# Refining a Three-Helix Patch on a Thioredoxin: A Worked Example

The target is thioredoxin H2-like isoform X1 from *Erigeron canadensis*, possibly a single domain of it. Thioredoxins are small proteins that reduce disulfide bonds in other proteins.

Target sequence: MGGWFSRPDDDEDDDQDYKRFHSVSGWQLHFNEFKESDQLMVVFFSARWSDSCFLIQSHFAALASKYPDVDFVKIDVDELKDVKREFNVQAMPTFVFIKRGEEKARIVGVKDDLEKEIKNHI

The binder is a 70-residue minibinder, a small helical protein.

Starting binder sequence: LRELRRQMREAARRGDHGAFVRLYAEYSARAPQRERRRFLRRIKKDPPAFYIELGAALYRMPPGSRAALQ

The two are predicted to dock like this:
């Protein structure tokens, strides 16, 4: 049973106006580049095992389409464990709001209006 | 579990997010993760609008209403 189709749990939504990273180094390059910008970055820490993350992913994708001047990033916490640890993320979903490399706000779990928080920082 | 899935499909078709979340809390306590994910993928497609709106609606619900989705 070859591993050529080795992604049996495809959690990716149809829309992809948000960015994904498959390596810590790819993420770090993006994060460091974005420090030079006044653009808001919204980081969605997601786990494949979480029903809440699965349910919210489509809403996150829709927001990424609605706010093209905001950088939306999805981090799979099981794939990028070092990034999860660096941000001290302990619950999924967690949304981190960043400007110029500094965390401005954080939503932990399914609470608080995500779009309202985006509007507060743009 | 079959009756819960039927009731959730009915709630989804009538656009009742509150009923869906309440039923899902009971369903998620009893159904294995693989079966839950298969069911949610089906809900995502029938009708797609309900599923997209469910994500947004979860943020507007009181915290107690959605705690079971953990």
């Amino acid at each position: 049973m070859g591993g050529w189709f080795s992604r049996p749990d495809d959690d990716e939504d149809d829309d992809q106006d948000y960015k994904r990273f498959h390596s810590v180094s790819g993420w770090q390059l993006h994060f460091n580049e974005f420090k030079e910008s006044d653009q808001l970055m919204v980081v969605f820490f997601s786990a494949r095992w979480s029903d809440s993350c699965f349910l919210i992913q489509s809403h996150f994708a829709a927001l990424a389409s609605k706010y093209p001047d905001v950088d939306f990033v999805k981090i799979d916490v099981d794939e990028l464990k070092d990034v999860k640890r660096e941000f001290n993320v302990q619950a999924m979903p967690t949304f981190v709001f960043i400007k110029r490399g500094e965390e401005k706000a954080r939503i932990v779990g399914v609470k608080d209006d995500l779009e309202k928080e985006i509007k507060n920082h743009i | 579990l079959r009756e819960l899935r039927r009731q959730m499909r009915e709630a989804a078709r009538r656009g009742d997010h509150g009923a869906f979340v309440r039923l899902y809390a009971e369903y998620s306590a009893r159904a294995p993760q693989r079966e839950r994910r298969r069911f949610l993928r089906r809900i995502k497609k029938d009708p797609p609008a309900f599923y997209i709106e469910l994500g947004a609606a979860l943020y507007r619900m009181p915290p107690g209403s959605r705690a079971a989705l953990q």

The site combines two kinds of surface. One is acidic, with D11, E12, D13 and D51 of the target. The other is largely non-polar, with F54, L55, I56 and A62 on a helix and W49, M92 and V110 in loops. Oily side chains suit the second, and positive charges suit the first. The structures and the outcomes below are all computational estimates; no binding has been measured. The starting binder had no placement on the target that could be trusted, so its contacts are unknown.

## L40W/L58G

The first variant changed L40, on helix 3 of the binder, to tryptophan and L58, on helix 4, to glycine. It was predicted to bind more weakly than the reference, which stayed as it was. Neither design had a reliable placement, so contacts cannot explain the result. In general terms, L40->W adds aromatic bulk, while L58->G removes a whole side chain.

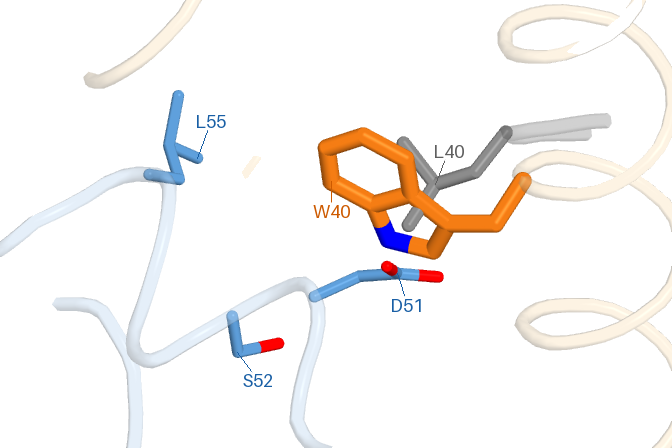
Close-up of L40W, with the old side chain in gray, the new one in orange and target residues D51, S52 and L55 in blue; the old binder is laid onto the new pose. In every panel, a dashed line is a polar contact in that particular model; some don't hold up in repeat predictions, and the text doesn't count them.

## Y51A/A56G/L58Y

Three helix 4 mutations came next: Y51->A, A56->G and L58->Y. The predicted affinity of this variant came out behind that of the reference, and none of the three was kept. Again there was no dependable placement before or after. Y51->A gives up a large aromatic ring, which may have cost contact area, but the mutations cannot be separated.

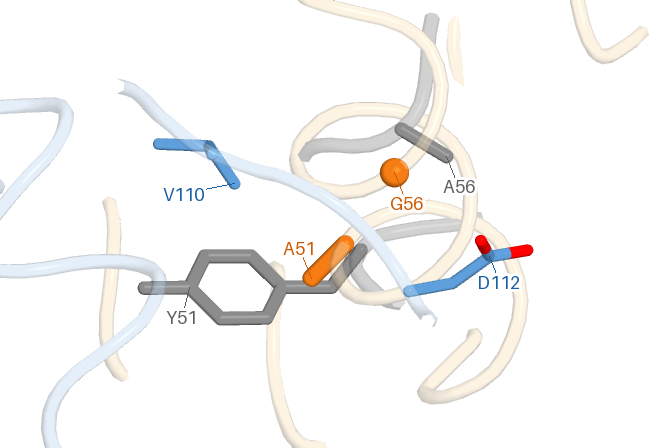
Close-up of Y51A and A56G near target residues V110 and D112, with the old binder laid onto the new pose.

## H17Y/Y51F/Y59W

This variant joined H17->Y on helix 2 to Y51->F and Y59->W on helix 4. With all three made, recognition of the target was predicted to improve, and they were carried into the reference. A confident placement now appeared. F51 lay against target F54 and L55, and W59 against I56, F95, I107 and V110, while Y17 had no lasting contact. The two aromatic side chains probably suited these non-polar neighbors, though no single mutation can take the credit.

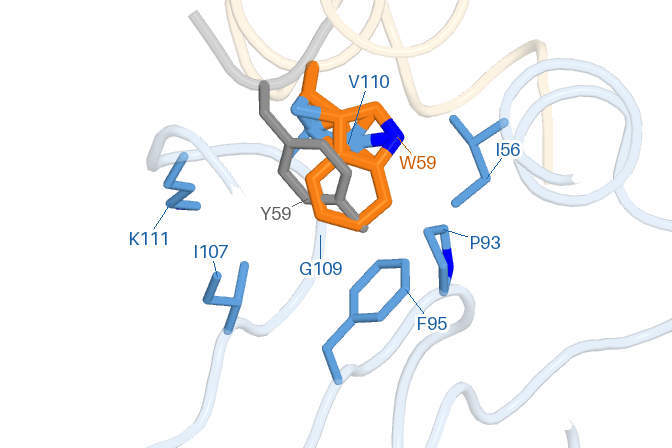
Close-up of Y59W among target residues I56, P93, F95, I107, G109, V110 and K111, with the old binder laid onto the new pose.

## R37I/F51V/R60V

Here R37, on helix 3, became isoleucine, and F51 and R60, both on helix 4, became valine. The variant was predicted to bind far more weakly than the reference, which was retained. R37 had formed a salt bridge with target D51, hydrogen-bonded to the backbone of R48 and covered F54; F51 had covered F54 and L55. R60 had no steady contact. The new placement was not reliable. Isoleucine has no charge to offer D51, a likely part of the loss.

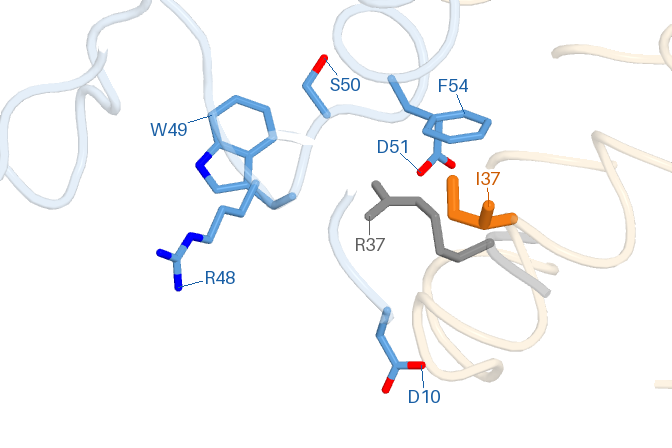
Close-up of R37I near target residues D10, R48, W49, S50, D51 and F54.

## G55L/Q70E

G55, on helix 4, was changed to leucine, and Q70, at the binder's end, to glutamate. The predicted affinity came out far behind the reference's, so neither mutation was kept. G55 had only grazed target L55 and I56, and Q70 had only grazed M92. The variant lost its confident placement. Leucine is much larger than glycine and may not have fitted so close to the target, but Q70->E could also have contributed.

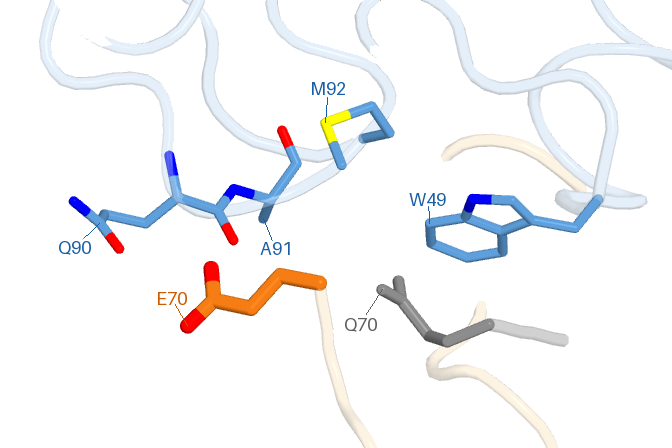
Close-up of Q70E near target residues W49, Q90, A91 and M92, with the variant laid onto the earlier pose.

## Y24F/K44W

Y24->F, on helix 2, was paired with K44->W, on helix 3. With both made, recognition was predicted to deteriorate sharply, and the reference did not change. Y24 had hydrogen-bonded to target D51 and rested on it, while K44 had lain against F54. No trustworthy placement remained. Phenylalanine lacks the hydroxyl of tyrosine and so cannot make that hydrogen bond, which may explain part of the drop.

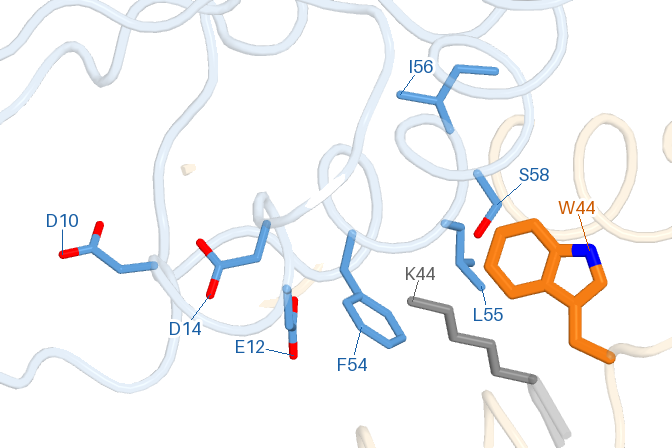
Close-up of K44W near target residues D10, E12, D14, F54, L55, I56 and S58.

## P47Y/S65A

P47, in a loop, became tyrosine, and S65, on helix 5, became alanine. This variant was predicted to bind far more tightly than the reference, and both mutations were carried forward. Neither position had a steady target contact before or after. The differences lay elsewhere: binder R37 and R41 gained salt bridges with target D11, and K44 gained one with D13. The effect may therefore have been indirect, but the contacts do not show how it arose.

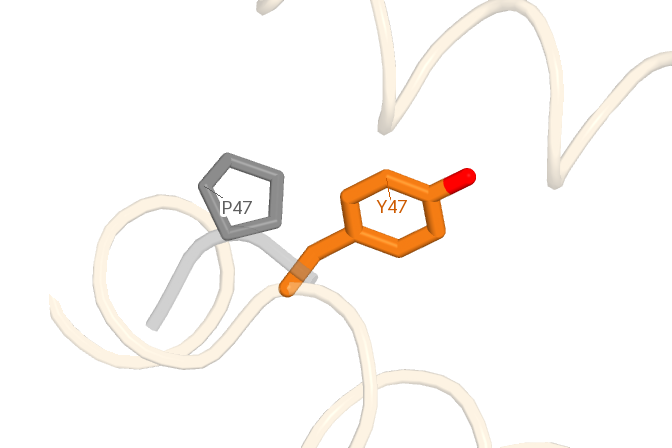
Close-up of P47Y, where no target residue is near enough to be drawn.

## L40I/R66V

L40->I, on helix 3, was combined with R66->V, on helix 5. The predicted affinity came out far behind the reference's, and the pair was dropped. L40 had touched target D51, F54 and L55; I40 kept only the last two. R66 had hydrogen-bonded to the backbone of V110 and covered that residue, and V66 kept only the covering contact. Valine's side chain cannot form hydrogen bonds, a probable contributor. Contacts from binder F51, L54 and W59 also thinned, despite new ones from Y24 and K44.

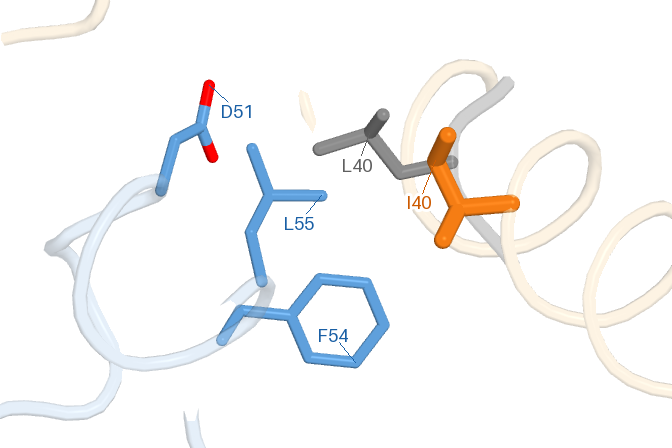
Close-up of L40I against target residues D51, F54 and L55.

## R34K/L40M

Both mutations in this variant, R34->K and L40->M, were on helix 3. With them made, recognition was predicted to deteriorate greatly, and the reference stood. Position 34 had no steady contact in either design. M40 kept target F54 and L55 but lost D51, just as I40 had. That small change hardly accounts for so large a drop, and the contacts offer no fuller explanation.

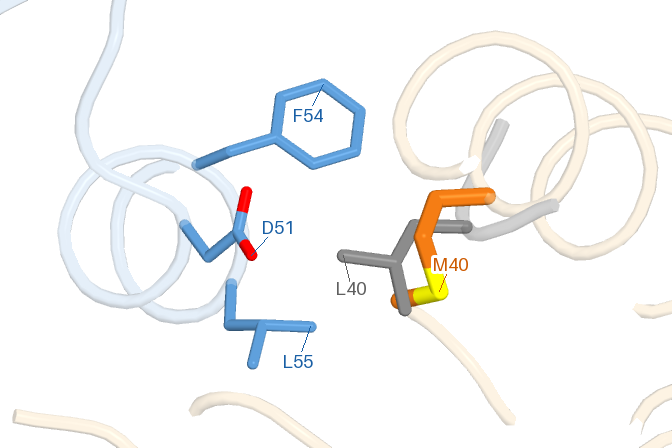
Close-up of L40M against target residues D51, F54 and L55.

## R37K/G55A

R37->K, on helix 3, was made together with G55->A, on helix 4. The variant was predicted to bind far more weakly than the reference, so neither was adopted. R37 had bridged target D11 and D51 and hydrogen-bonded to the backbones of R48 and S50. K37 kept its links to D11 and R48 and its contact with F54, but lost those to D51 and S50. A55 touched H59. Lysine carries the same charge but has fewer hydrogen-bonding groups, which probably mattered.

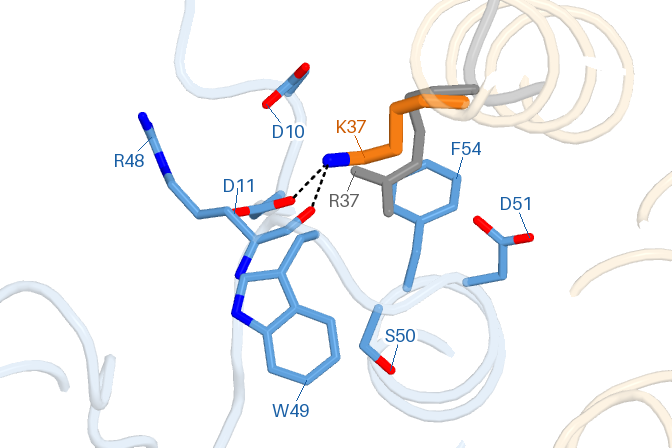
Close-up of R37K near target residues D10, D11, R48, W49, S50, D51 and F54.

## R37H/R41Q

Two helix 3 arginines were replaced, R37 by histidine and R41 by glutamine. The predicted affinity came out far behind the reference's, and both arginines were kept. H37 only brushed target R48, so the bridges to D11 and D51 were gone. Q41 still covered F54 but lost its own bridge to D11. Neutral glutamine cannot pair with an aspartate's charge, and histidine is often neutral, so the acidic surface was probably left poorly matched.

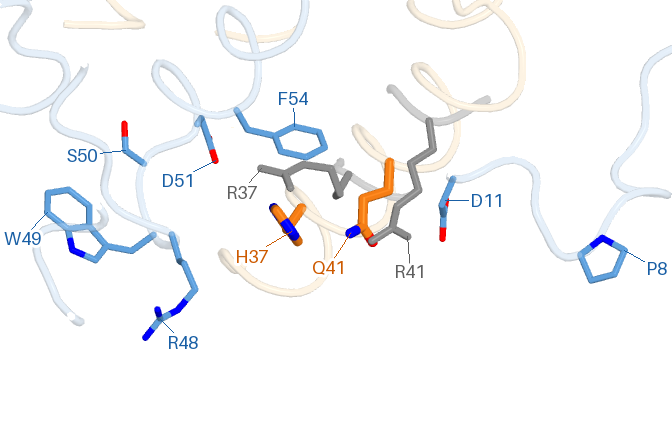
Close-up of R37H and R41Q near target residues P8, D11, R48, W49, S50, D51 and F54.

## R37V

This variant changed R37 alone, to valine. With it made, recognition was predicted to deteriorate greatly, and the reference was unchanged. V37 merely skimmed target R48 and W49. The salt bridges from binder R41 to D11 and from K44 to D13 disappeared too, while W59 gained contact with H59. As a single mutation, this ties the predicted loss to position 37 itself. Valine is short and uncharged, so it could not replace arginine's polar links.

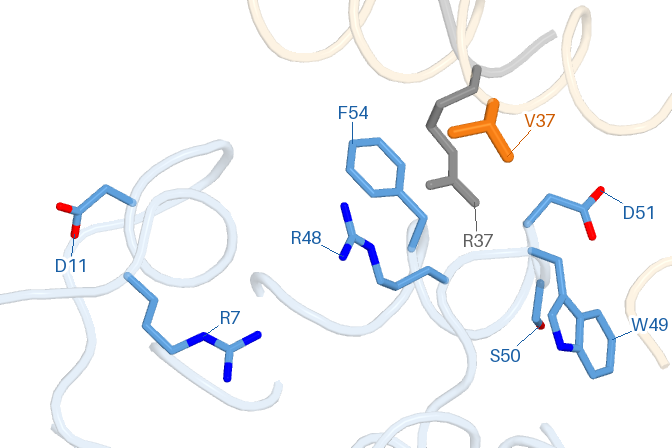
Close-up of R37V near target residues R7, D11, R48, W49, S50, D51 and F54.

## F51Y

F51, on helix 4, was changed alone to tyrosine, the residue of the starting binder. The variant was predicted to bind far more weakly than the reference, which was retained. F51 had covered target F54, L55 and S58; Y51 kept L55 and S58 but lost F54. The added hydroxyl is polar, and was probably a poor match for this oily surface.

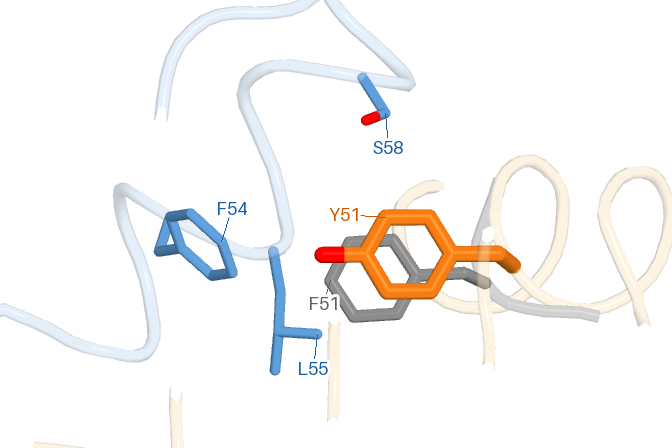
Close-up of F51Y against target residues F54, L55 and S58.

## Q33R/W59P

Q33->R, on helix 3, was joined to W59->P, on helix 4. The predicted affinity came out ahead of the reference's, and both mutations were carried forward. R33 settled on target W49, which Q33 had only grazed. W59 had touched I56, F95, V110, D112 and L114, whereas P59 lay against K111, D112 and D113. Binder K44, I52 and L58 gained contacts with F54, A62 and V110, though F51, L54 and L58 each lost one. Arginine's longer side chain may have helped to cover W49, but the two effects cannot be separated.

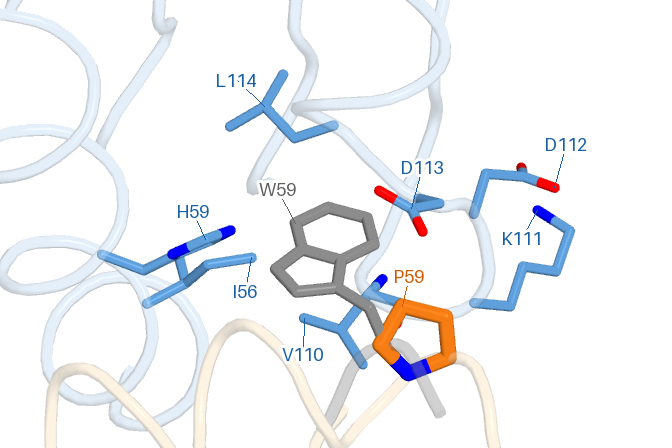
Close-up of W59P near target residues I56, H59, V110, K111, D112, D113 and L114.

## R41E/A56G

R41->E, on helix 3, was paired with A56->G, on helix 4. With both made, recognition was predicted to deteriorate, and neither was kept. E41 still covered target F54 but lost the salt bridge to D11, and binder R37 lost its bridge to D11 as well. G56 grazed H59 just as A56 had. A negative side chain facing an acidic surface is expected to be repelled, the likeliest reason.

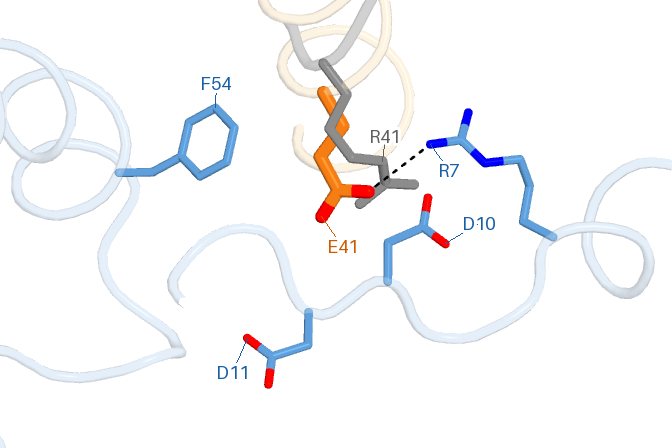
Close-up of R41E near target residues R7, D10, D11 and F54.

## F51M

F51 was changed again, this time to methionine and on its own. The variant was predicted to bind more tightly than the reference, and M51 was carried forward. It kept both of F51's contacts, with target F54 and L55, while binder R66 gained contact with V110. Methionine is also large and non-polar, which may be why it was accepted here.

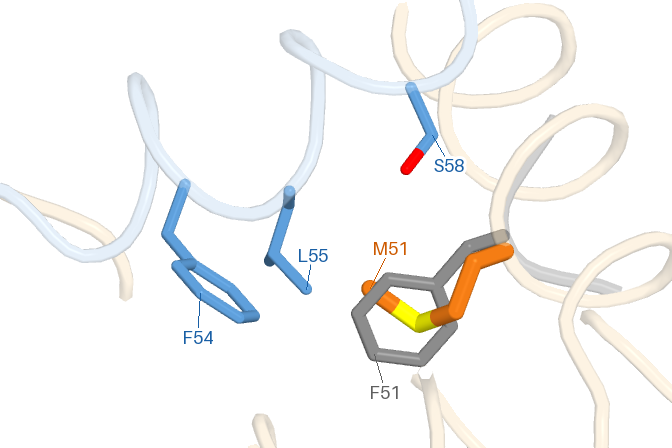
Close-up of F51M against target residues F54, L55 and S58.

## A68R

A68, on helix 5, became arginine. The predicted affinity came out about even with the reference's, and the mutation was not adopted. Neither side chain had a steady target contact, which fits the small effect. Binder L40 lost its contact with target D51.

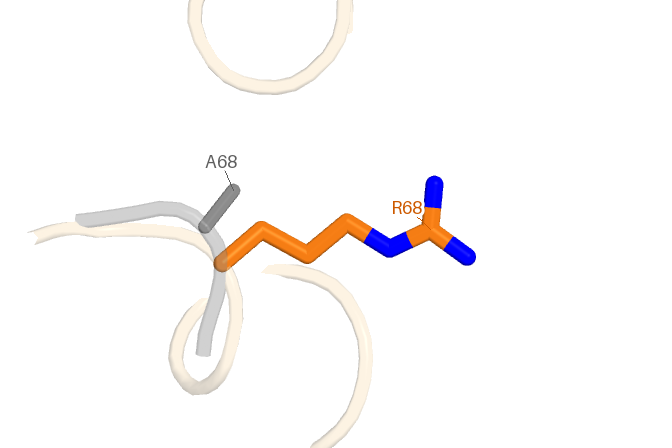
Close-up of A68R, where no target residue is near enough to be drawn.

## K44E/M51I

K44->E, on helix 3, was combined with M51->I, on helix 4. With both made, recognition was predicted to deteriorate greatly, and the reference stood. K44 had bridged target D13 and hydrogen-bonded to the backbone of D11. E44 instead sat near the like charge of E12, though it kept F54 and gained a hydrogen bond to S58. I51 only brushed L55 and S58. Repulsion between like charges probably contributed, alongside the thinner contact at position 51.

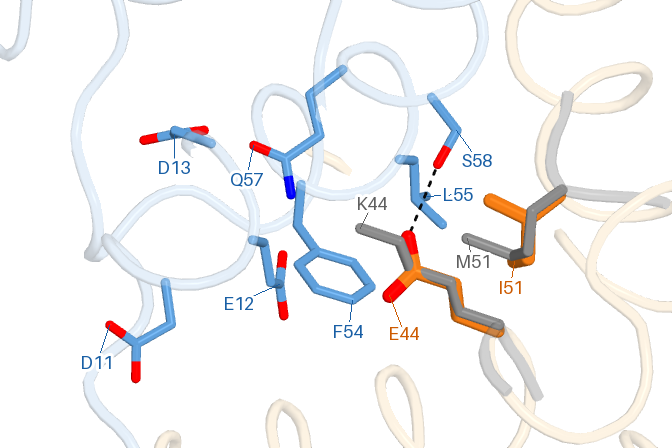
Close-up of K44E and M51I near target residues D11, E12, D13, F54, L55, Q57 and S58.

## The final design

The best design overall was the F51M variant, which also carried H17Y, P47Y, S65A, Q33R and W59P. It was predicted to bind far better than the starting binder, with a confident placement.

Final binder sequence: LRELRRQMREAARRGDYGAFVRLYAEYSARAPRRERRRFLRRIKKDYPAFMIELGAALPRMPPGARAALQ

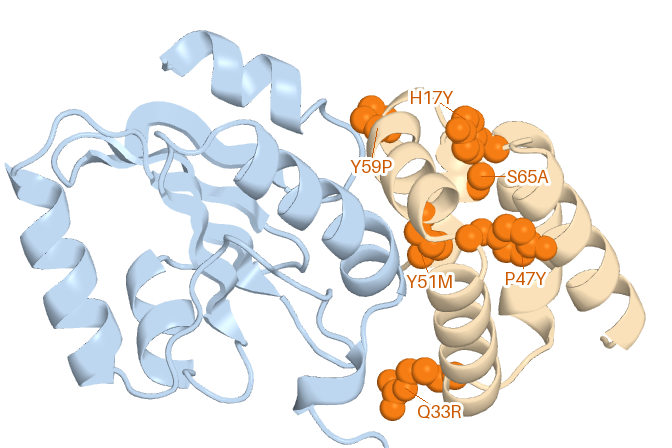
The whole final complex, with the target in pale blue, the binder in pale orange and the side chains that differ from the start as orange spheres.

## What this target wants from a binder

The predictions favor a positively charged helix 3 facing target D11, D13 and D51. Position 37 gives the firmest lesson: isoleucine, lysine, histidine and valine all fared far worse than arginine, and valine did so alone. Charge by itself seems insufficient there, since lysine fell short, although G55->A came with it. Positions 41 and 44 also appear to want positive charge, and glutamate looks best avoided at both, but every test there was paired with another mutation. Y24 is worth keeping for its hydrogen bond to D51, with the same caution.

Beside the charges, the predictions favor a large non-polar side chain at position 51, over target F54 and L55. Methionine was preferred to phenylalanine, and phenylalanine to tyrosine, in single changes; valine and isoleucine did poorly in combinations. Leucine remains the safest choice at position 40, since tryptophan, isoleucine and methionine all appeared in losing variants. R66 beside V110, and a small residue at position 55, are sensible to preserve, though neither was tested alone.

Tryptophan and then proline at position 59 each arrived in a winning combination, so that position's own preference is unsettled. So are the contributions of R33, Y47 and A65. R36, I52 and L69 also touch the target in the final model, but they were never varied.